Q: The target is the large ribosomal subunit protein uL18 from Verrucomicrobiota, and the binder is a nanobody.

Target sequence: MKFLKKKELEQKRRWRVRAKVVGSAERPRLSLCLSNKHIYAQCIDDKLGKTLVSLCSTSKELAGEKLLPNVAGTQALGAKFGEKLKAAGISAVVFDRGSRRYHGCVKSFADAVRAAGINF

Starting design: QLQLVESGGGLVQPGGSLRLSCEASGSIFGINLMAWYRQAPGKQRELVAWISSGGNTYYADSVKGRFTISRDNAKNTVYLQMNSLRPEDTAIYYCAAIKSRGDRTERHWGKGTPVTVSS

In silico complex, binder last:
């Protein structure tokens, strides 16, 4: 029992460290939220508590494009969000994927943001 | 190692068309996106279009409706069909691949193919 408990505690510490991402002015926090119907992306300066850039799948900026929370929609939003980040003078971020695996929609979003020239 | 070889660039008159090709060889497993970028003299390299392994596409607003990206998986080749070309499309066009290795993403570049749109 001690051996298994120790392994569980080590695993929880790894998850806490991985889940705790703090953004700054130099490398703001890139956050992705998926709901049943929508995709939300934000780039946040945690030290100031300020959202620097945001984009929602229903935003007027997307001019009638219907972006669903699937692989295709997250790729499209990621591309637009990457452009928005570059326009705001942001070239590097810290990606907050939380506990989500680096697959599917999260990966599609991240790869598209990187394709726009954002480093992380 | 992954290698990307672009071809199909050249001189064309305004309103003309070109088809660029990018053949991928070597370590092609794990490629998530194939993309075209361009760099005009004195400007930063900019994204033009990409195609995902699943066939999803993206186009920069400046080329939407005029350029078409496509993929031939049997040949590991990505094409950029450029129609209604304008002088502002003049640039060196670069093929790129975004490839995953575990949690890491790598960006690989071709050497570029020049395109000149001029009368």
């Amino acid at each position: 029992m001690k051996f298994l408990k120790k392994k569980e505690l080590e695993q929880k510490r790894r998850w806490r460290v991985r889940a705790k991402v703090v953004g700054s002015a130099e490398r703001p926090r890139l956050s992705l939220c998926l709901s049943n119907k929508h995709i939300y992306a934000q780039c946040i300066d945690d030290k100031l508590g300020k959202t620097l850039v945001s984009l929602c799948s229903t935003s007027k900026e997307l001019a009638g494009e219907k972006l669903l929370p699937n692989v295709a929609g997250t790729q499209a939003l990621g591309a637009k969000f990457g452009e928005k980040l570059k326009a705001a003078g942001i070239s590097a971020v810290v990606f907050d994927r939380g506990s989500r695996r680096y697959h599917g929609c999260v990966k599609s979003f991240a790869d598209a943001v990187r394709a726009a020239g954002i480093n992380f | 190692q992954l290698q990307l070889v672009e071809s199909g660039g050249g001189l064309v008159q305004p309103g003309g068309s070109l088809r660029l090709s990018c053949e991928a060889s070597g370590s092609i497993f794990g490629i998530n996106l194939m993309a075209w970028y361009r760099q005009a003299p004195g400007k930063q390299r900019e994204l033009v279009a990409w195609i995902s392994s699943g066939g999803n596409t993206y186009y920069a607003d400046s080329v939407k409706g005029r350029f078409t990206i496509s993929r031939d998986n049997a040949k590991n080749t990505v094409y950029l069909q450029m129609n209604s070309l304008r002088p502002e499309d003049t640039a060196i066009y670069y093929c790129a691949a975004i490839k995953s290795r575990g949690d890491r993403t790598e960006r690989h570049w071709g050497k570029g193919t020049p395109v000149t749109v001029s009368s």

How does this design sit on the target?

A: It lies against a largely helical surface. With each chain numbered sequentially, not by an antibody scheme, CDR1 residue Asn32 hydrogen-bonds to target Lys107 and Asp111, and binder Leu33 rests on that aspartate. In CDR2, Trp50, Asn56 and Tyr58 cover target Ala72, Gln75, Ala79 and Glu83. Framework residues Tyr37 and Leu47 meet target Ala115, while CDR3 reaches target Tyr102, Lys107, Asp111, Arg114 and Ala115. Every structure and every effect on binding here is computed rather than measured.

Q: The starting design is the first reference. What happens with Y58N/I98L, in CDR2 and CDR3?

A: Predicted binding is reduced, so neither substitution is kept. In the reference, binder Tyr58 lies against target Ala79 and hydrogen-bonds to Glu83, while binder Ile98 touches target Asp111 and Ala115. The variant has no reliable pose. Losing the ring's reach or moving the branch in the aliphatic side chain could each spoil the fit, but their effects cannot be separated.

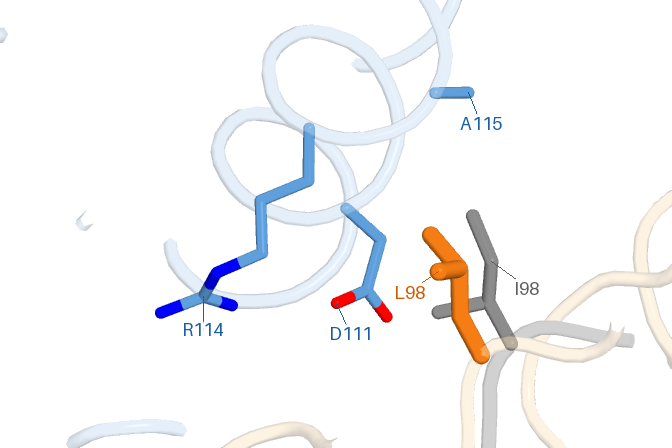
I98L is shown with target Asp111, Arg114 and Ala115, with the old side chain in gray, the new one in orange and target residues in blue. The close-ups each come from a single predicted structure, whose polar contacts are dashed; the description keeps to bonds found in a majority of the models.

Q: What about R107E, a charge reversal in CDR3?

A: It gives a poorer predicted binder, and the reference stands. Binder Arg107 donates a hydrogen bond to the backbone of target Arg114. Glutamate cannot act as that donor, which may explain the loss, though the variant's placement is uncertain.

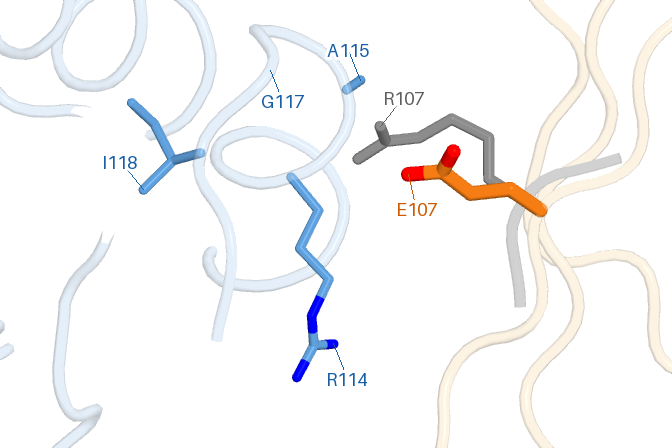
R107E is laid onto the earlier design's pose, beside target Arg114, Ala115, Gly117 and Ile118.

Q: The next round puts tyrosines into CDR3 with D103Y/T105Y. How does that fare?

A: The predicted effect is positive, and the variant becomes the reference. Binder Asp103 only grazes target Arg97 and Tyr102, whereas Tyr103 settles against Arg97. Binder Tyr105 gives up the threonine's hydrogen bonds to target Tyr102 and Arg114 but stays in contact with Arg114. Aromatic rings offer broad surfaces that suit arginine, a plausible reason for the gain, although this round cannot apportion the credit.

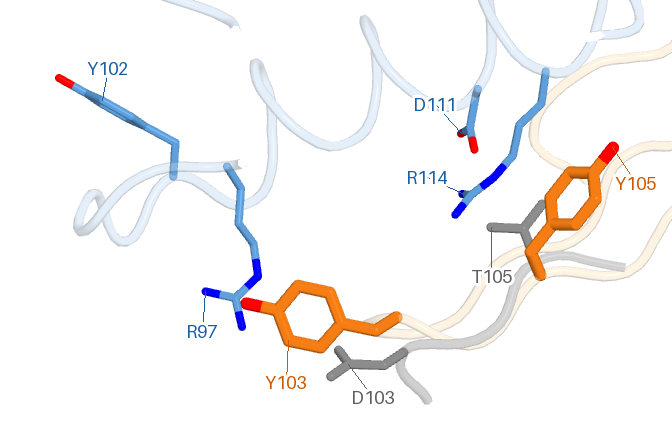
D103Y/T105Y is shown with target Arg97, Tyr102, Asp111 and Arg114.

Q: And another ring in CDR3, from I98F?

A: By the model, this variant is less likely to bind, so Ile98 stays. The isoleucine sits against target Ala115 in the reference, and no dependable pose emerges with phenylalanine. A larger, flat side chain may fit poorly so close to the helix.

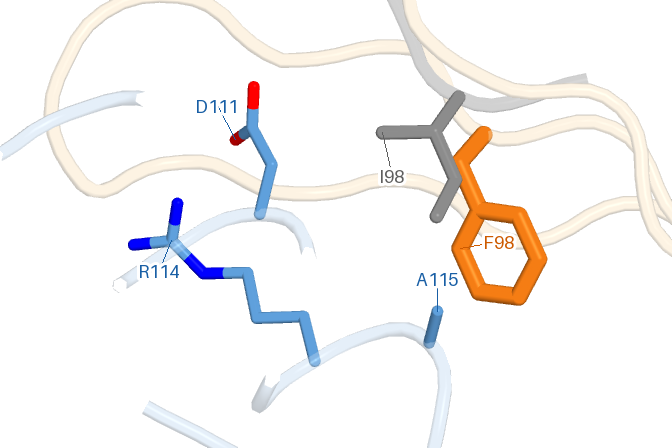
I98F is shown with target Asp111, Arg114 and Ala115.

Q: What does L33G/S100G do, removing side chains from CDR1 and CDR3?

A: Predicted binding is greatly reduced, and the pair is dropped. Binder Leu33 leans on target Asp111, while binder Ser100 just brushes target Lys107 and Asp111. The variant cannot be placed with confidence. Glycines remove contact surface and can loosen loops, and either substitution could be responsible.

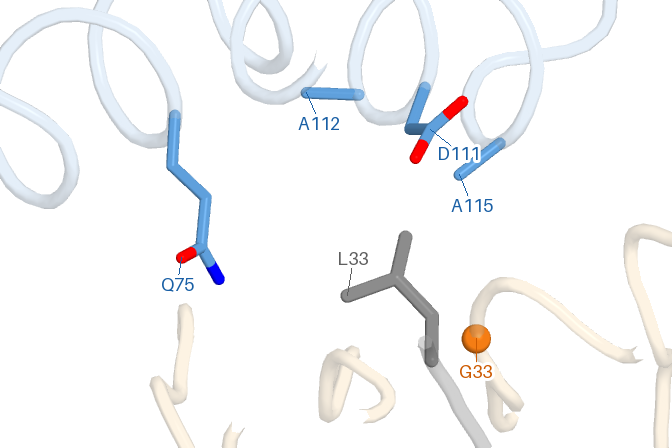
L33G is shown with target Gln75, Asp111, Ala112 and Ala115.

Q: How does N32W, in CDR1, turn out?

A: It is a much poorer predicted binder and is set aside. Binder Asn32 hydrogen-bonds to target Asp111 in the reference. The tryptophan's contacts are unknown because the pose is unreliable, but its bulk probably suits this charged patch badly.

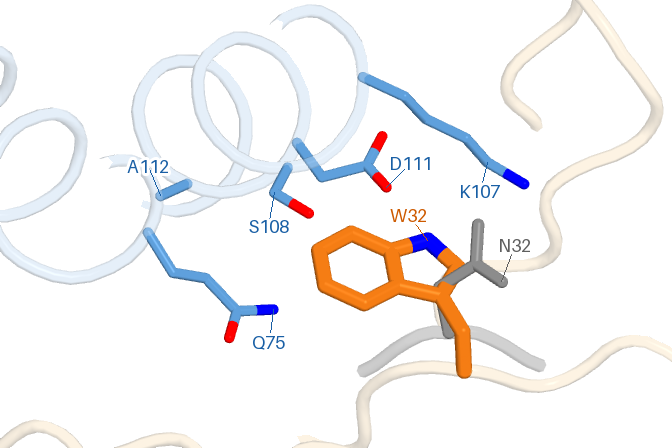
N32W is laid onto the earlier design's pose, with target Gln75, Lys107, Ser108, Asp111 and Ala112.

Q: And N32D at the same position?

A: Predicted binding is improved, and Asp32 joins the reference. The hydrogen bond to target Asp111 gives way to a salt bridge with target Lys107. Aspartate keeps roughly the size of asparagine while adding a negative charge. That charge also lies near Asp111, but attraction to the lysine appears to outweigh the repulsion.

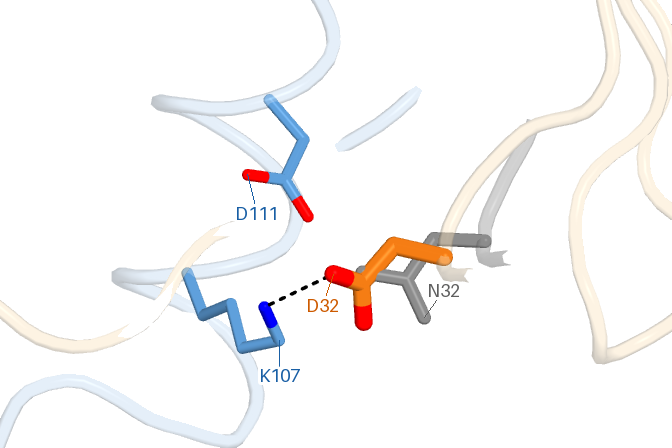
N32D is shown with target Lys107 and Asp111.

Q: Y105T restores the original threonine in CDR3. What follows?

A: The predicted effect is strongly negative, so Tyr105 is retained. Its ring lies against target Arg114, and with threonine the model finds no convincing pose. This round isolates position 105 and shows that the tyrosine matters in the current design, probably through that arginine contact. It leaves open what binder Tyr103 contributes.

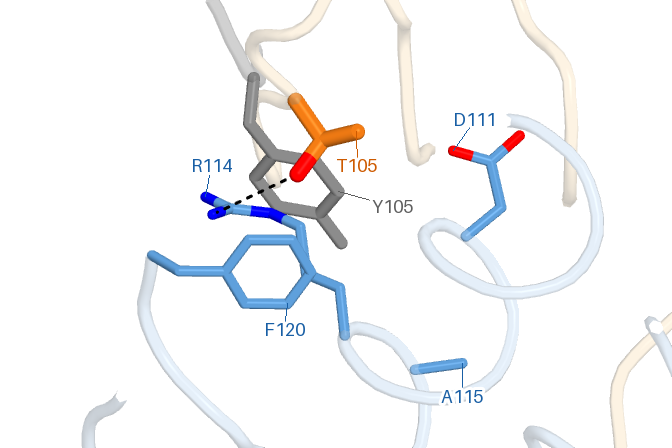
Y105T is shown with target Asp111, Arg114, Ala115 and Phe120.

Q: What comes of G54E, in CDR2?

A: It makes a better predicted binder and is carried forward. Binder Gly54 has no consistent target contact, whereas Glu54 lies along target Lys107 and forms a salt bridge with it, despite the like charge of target Asp111 nearby.

The pose also shifts. Binder Leu33 gains contact with target Ala115, and binder Trp50 with target Asp111 and Ala112. Binder Asn56 lets go of target Ala72 and Gln75, and binder Asp61 is no longer close to the like-charged target Glu83. The benefit may come from both the salt bridge and this reseating.

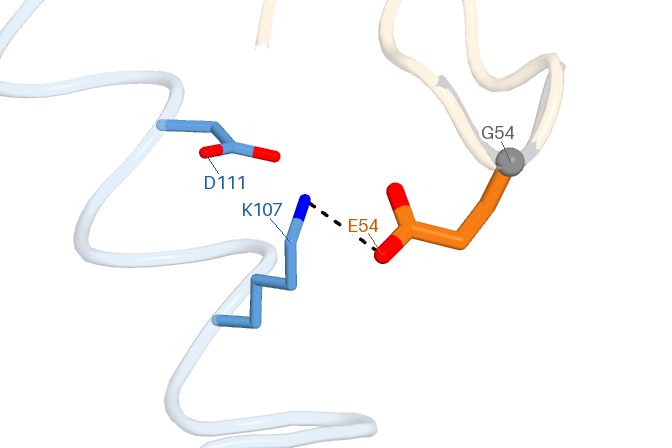
G54E is shown with target Lys107 and Asp111, with the old binder laid onto the new pose.

Q: How about K99L, in CDR3?

A: Predicted binding is essentially unchanged, and the reference keeps Lys99. Neither lysine nor leucine engages the target steadily, so trading charge for hydrophobicity seems to matter little here.

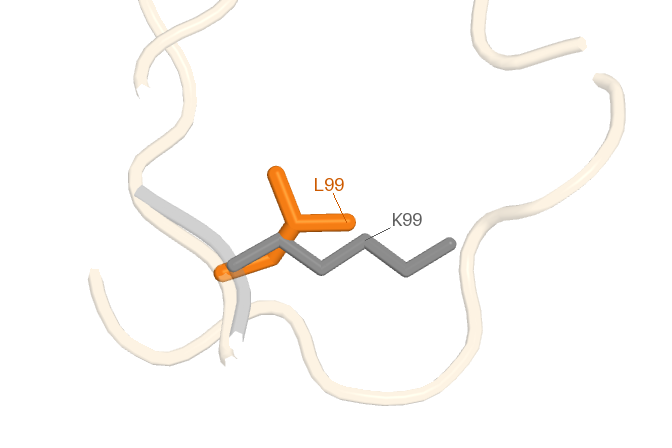
K99L is shown, with no target residue close enough to draw.

Q: And E106Y, further along that loop?

A: The predicted effect is about neutral, so Glu106 stays. Neither side chain makes a lasting target contact. Unlike neighbouring binder Tyr105, this ring apparently has nothing on the target to rest against.

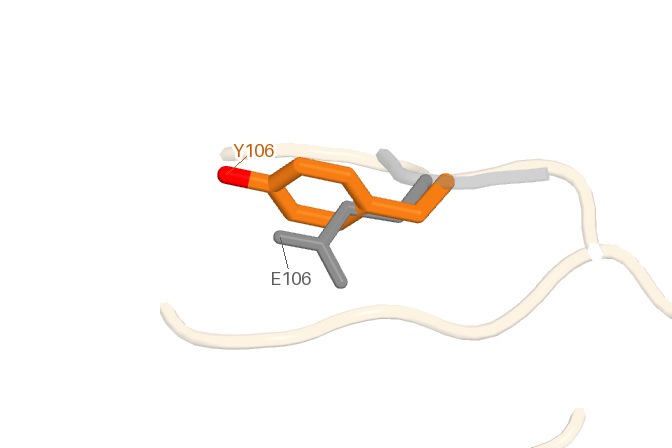
E106Y is shown, with no target residue within drawing range.

Q: R107E comes up again, now on the current reference. What is the result?

A: The variant is far less likely to bind, by the model, and Arg107 remains. In this reference the arginine hydrogen-bonds to both the backbone of target Arg114 and target Asn119, while glutamate holds no steady contact.

The binder shifts as well. Its Asn56, Ile98 and Ser100 pick up contacts with target Gln75, Ala115 and Asp111, respectively. Meanwhile its Leu33, Trp50 and Glu54 lose their packing against target Ala115, Asp111 and Lys107. The arginine's hydrogen bonds therefore seem to help hold the whole pose.

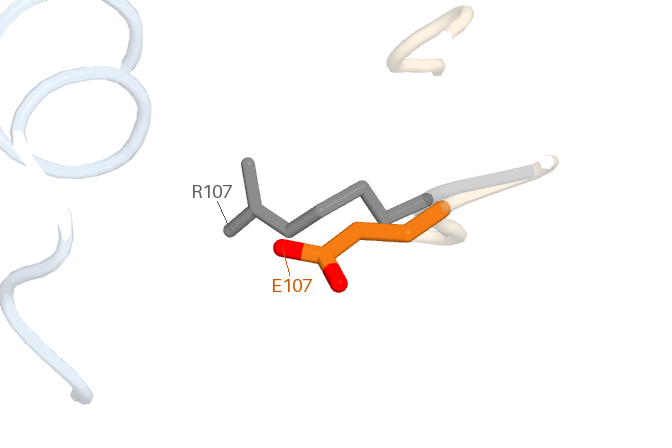
R107E is shown with the old binder laid onto the new pose and no target residue near enough to draw.

Q: What does shortening the CDR2 acid with E54D do?

A: Predicted binding stays about the same, and Glu54 is kept. Aspartate preserves the packing and salt bridge with target Lys107, as well as the proximity to target Asp111. Charge appears to count for more than exact length here.

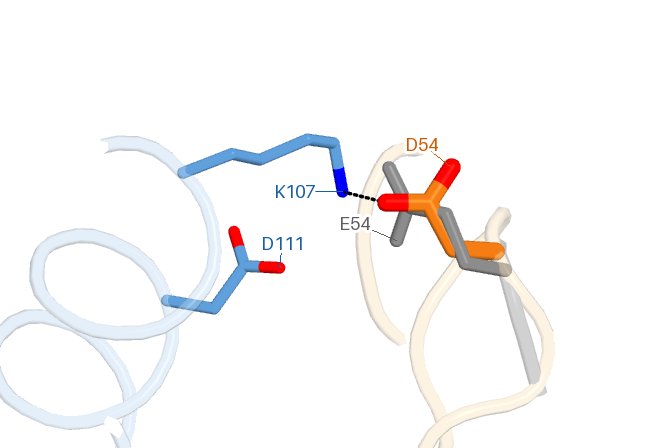
E54D is shown with target Lys107 and Asp111.

Q: How does T57Y/I98Y fare, in CDR2 and CDR3?

A: The predicted effect is negative, and the reference is unaltered. Binder position 57 keeps its backbone hydrogen bond to target Gln75, and Tyr98 touches target Arg114 as Ile98 does. Elsewhere, binder Arg104 meets target Phe120 but approaches the like-charged target Arg27, and binder Tyr105 forms a backbone-to-backbone hydrogen bond with Phe120. Binder Arg107 loses its bond to the backbone of target Arg114. That loss and the repulsion may outweigh the gains, but neither substitution can be blamed alone.

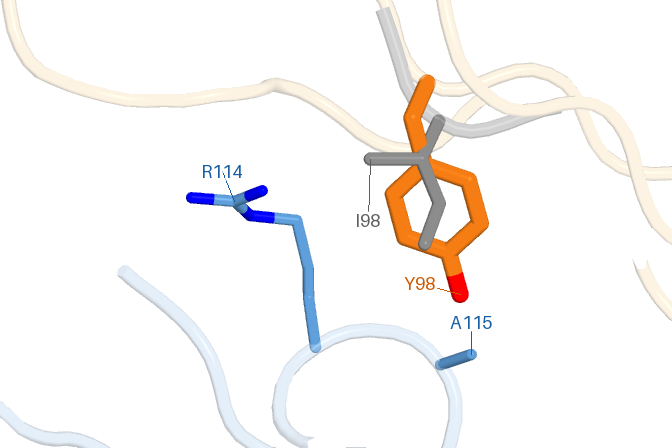
I98Y is shown with target Arg114 and Ala115.

Q: What about an aromatic residue in CDR2, with E54F?

A: Predicted binding is sharply reduced, so Glu54 stays. Phenylalanine cannot replace the salt bridge to target Lys107, and the variant has no trustworthy pose. Since uncharged glycine allows a pose in earlier designs, a bulky nonpolar ring beside charged residues may carry a cost of its own.

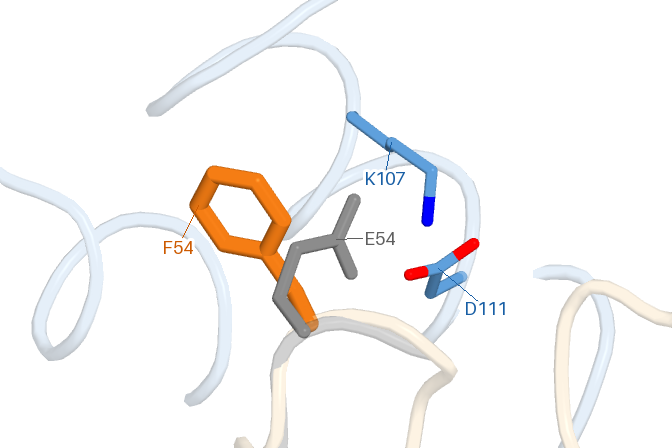
E54F is laid onto the earlier design's pose, beside target Lys107 and Asp111.

Q: And W50Y, exchanging one CDR2 aromatic for another?

A: This is a better predicted binder and becomes the reference. Binder Trp50 rests against target Gln75, Asp111, Ala112 and Ala115. Tyr50 keeps the packing with Asp111, Ala112 and Ala115, and hydrogen-bonds to Gln75 and the backbone of Ala112. Binder Tyr58 also gains contact with target Gln75, while binder Leu33 loses target Ala115. A smaller ring tipped with a hydroxyl seems to suit this partly polar surface.

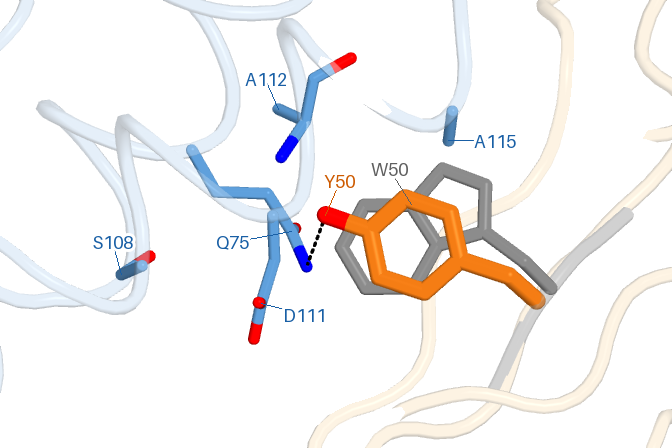
W50Y is shown with target Gln75, Ser108, Asp111, Ala112 and Ala115.

Q: Which design is best overall?

A: The one carrying N32D/W50Y/G54E/D103Y/T105Y. It is a far better predicted binder than the start, and its interface is modelled with confidence.

Final design: QLQLVESGGGLVQPGGSLRLSCEASGSIFGIDLMAWYRQAPGKQRELVAYISSEGNTYYADSVKGRFTISRDNAKNTVYLQMNSLRPEDTAIYYCAAIKSRGYRYERHWGKGTPVTVSS

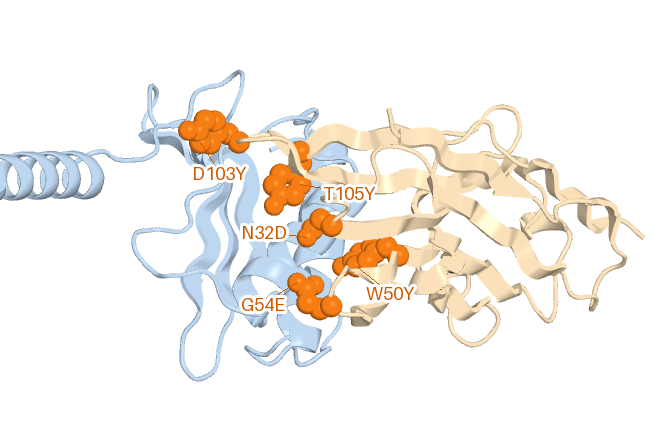
The whole final complex is shown with the target in pale blue, the binder in pale orange and the side chains that differ from the start as orange spheres.

Q: So what does this target want from a binder?

A: The predictions favor acidic side chains around target Lys107: aspartate at binder position 32, and glutamate or aspartate at 54. They favor tyrosine at binder position 50, where it combines packing with hydrogen bonds, and at 105, against target Arg114. The case for binder Tyr103 is weaker, since it is never varied alone and is not among the final contacts.

They also favor keeping binder Arg107 as a hydrogen-bond donor to target Asn119 and the Arg114 backbone, and binder Ile98 against Arg114. The binder's Leu33, Tyr37, Leu47, Tyr58 and the backbone of Thr57 complete the interface, though their individual contributions are untested.

By the model, the things to avoid are bulky rings at binder positions 32, 54 and 98, a negative charge at 107, a return to threonine at 105, and glycines at 33 and 100 together. The substitutions at 99 and 106, which make no steady target contact, bring no clear predicted benefit.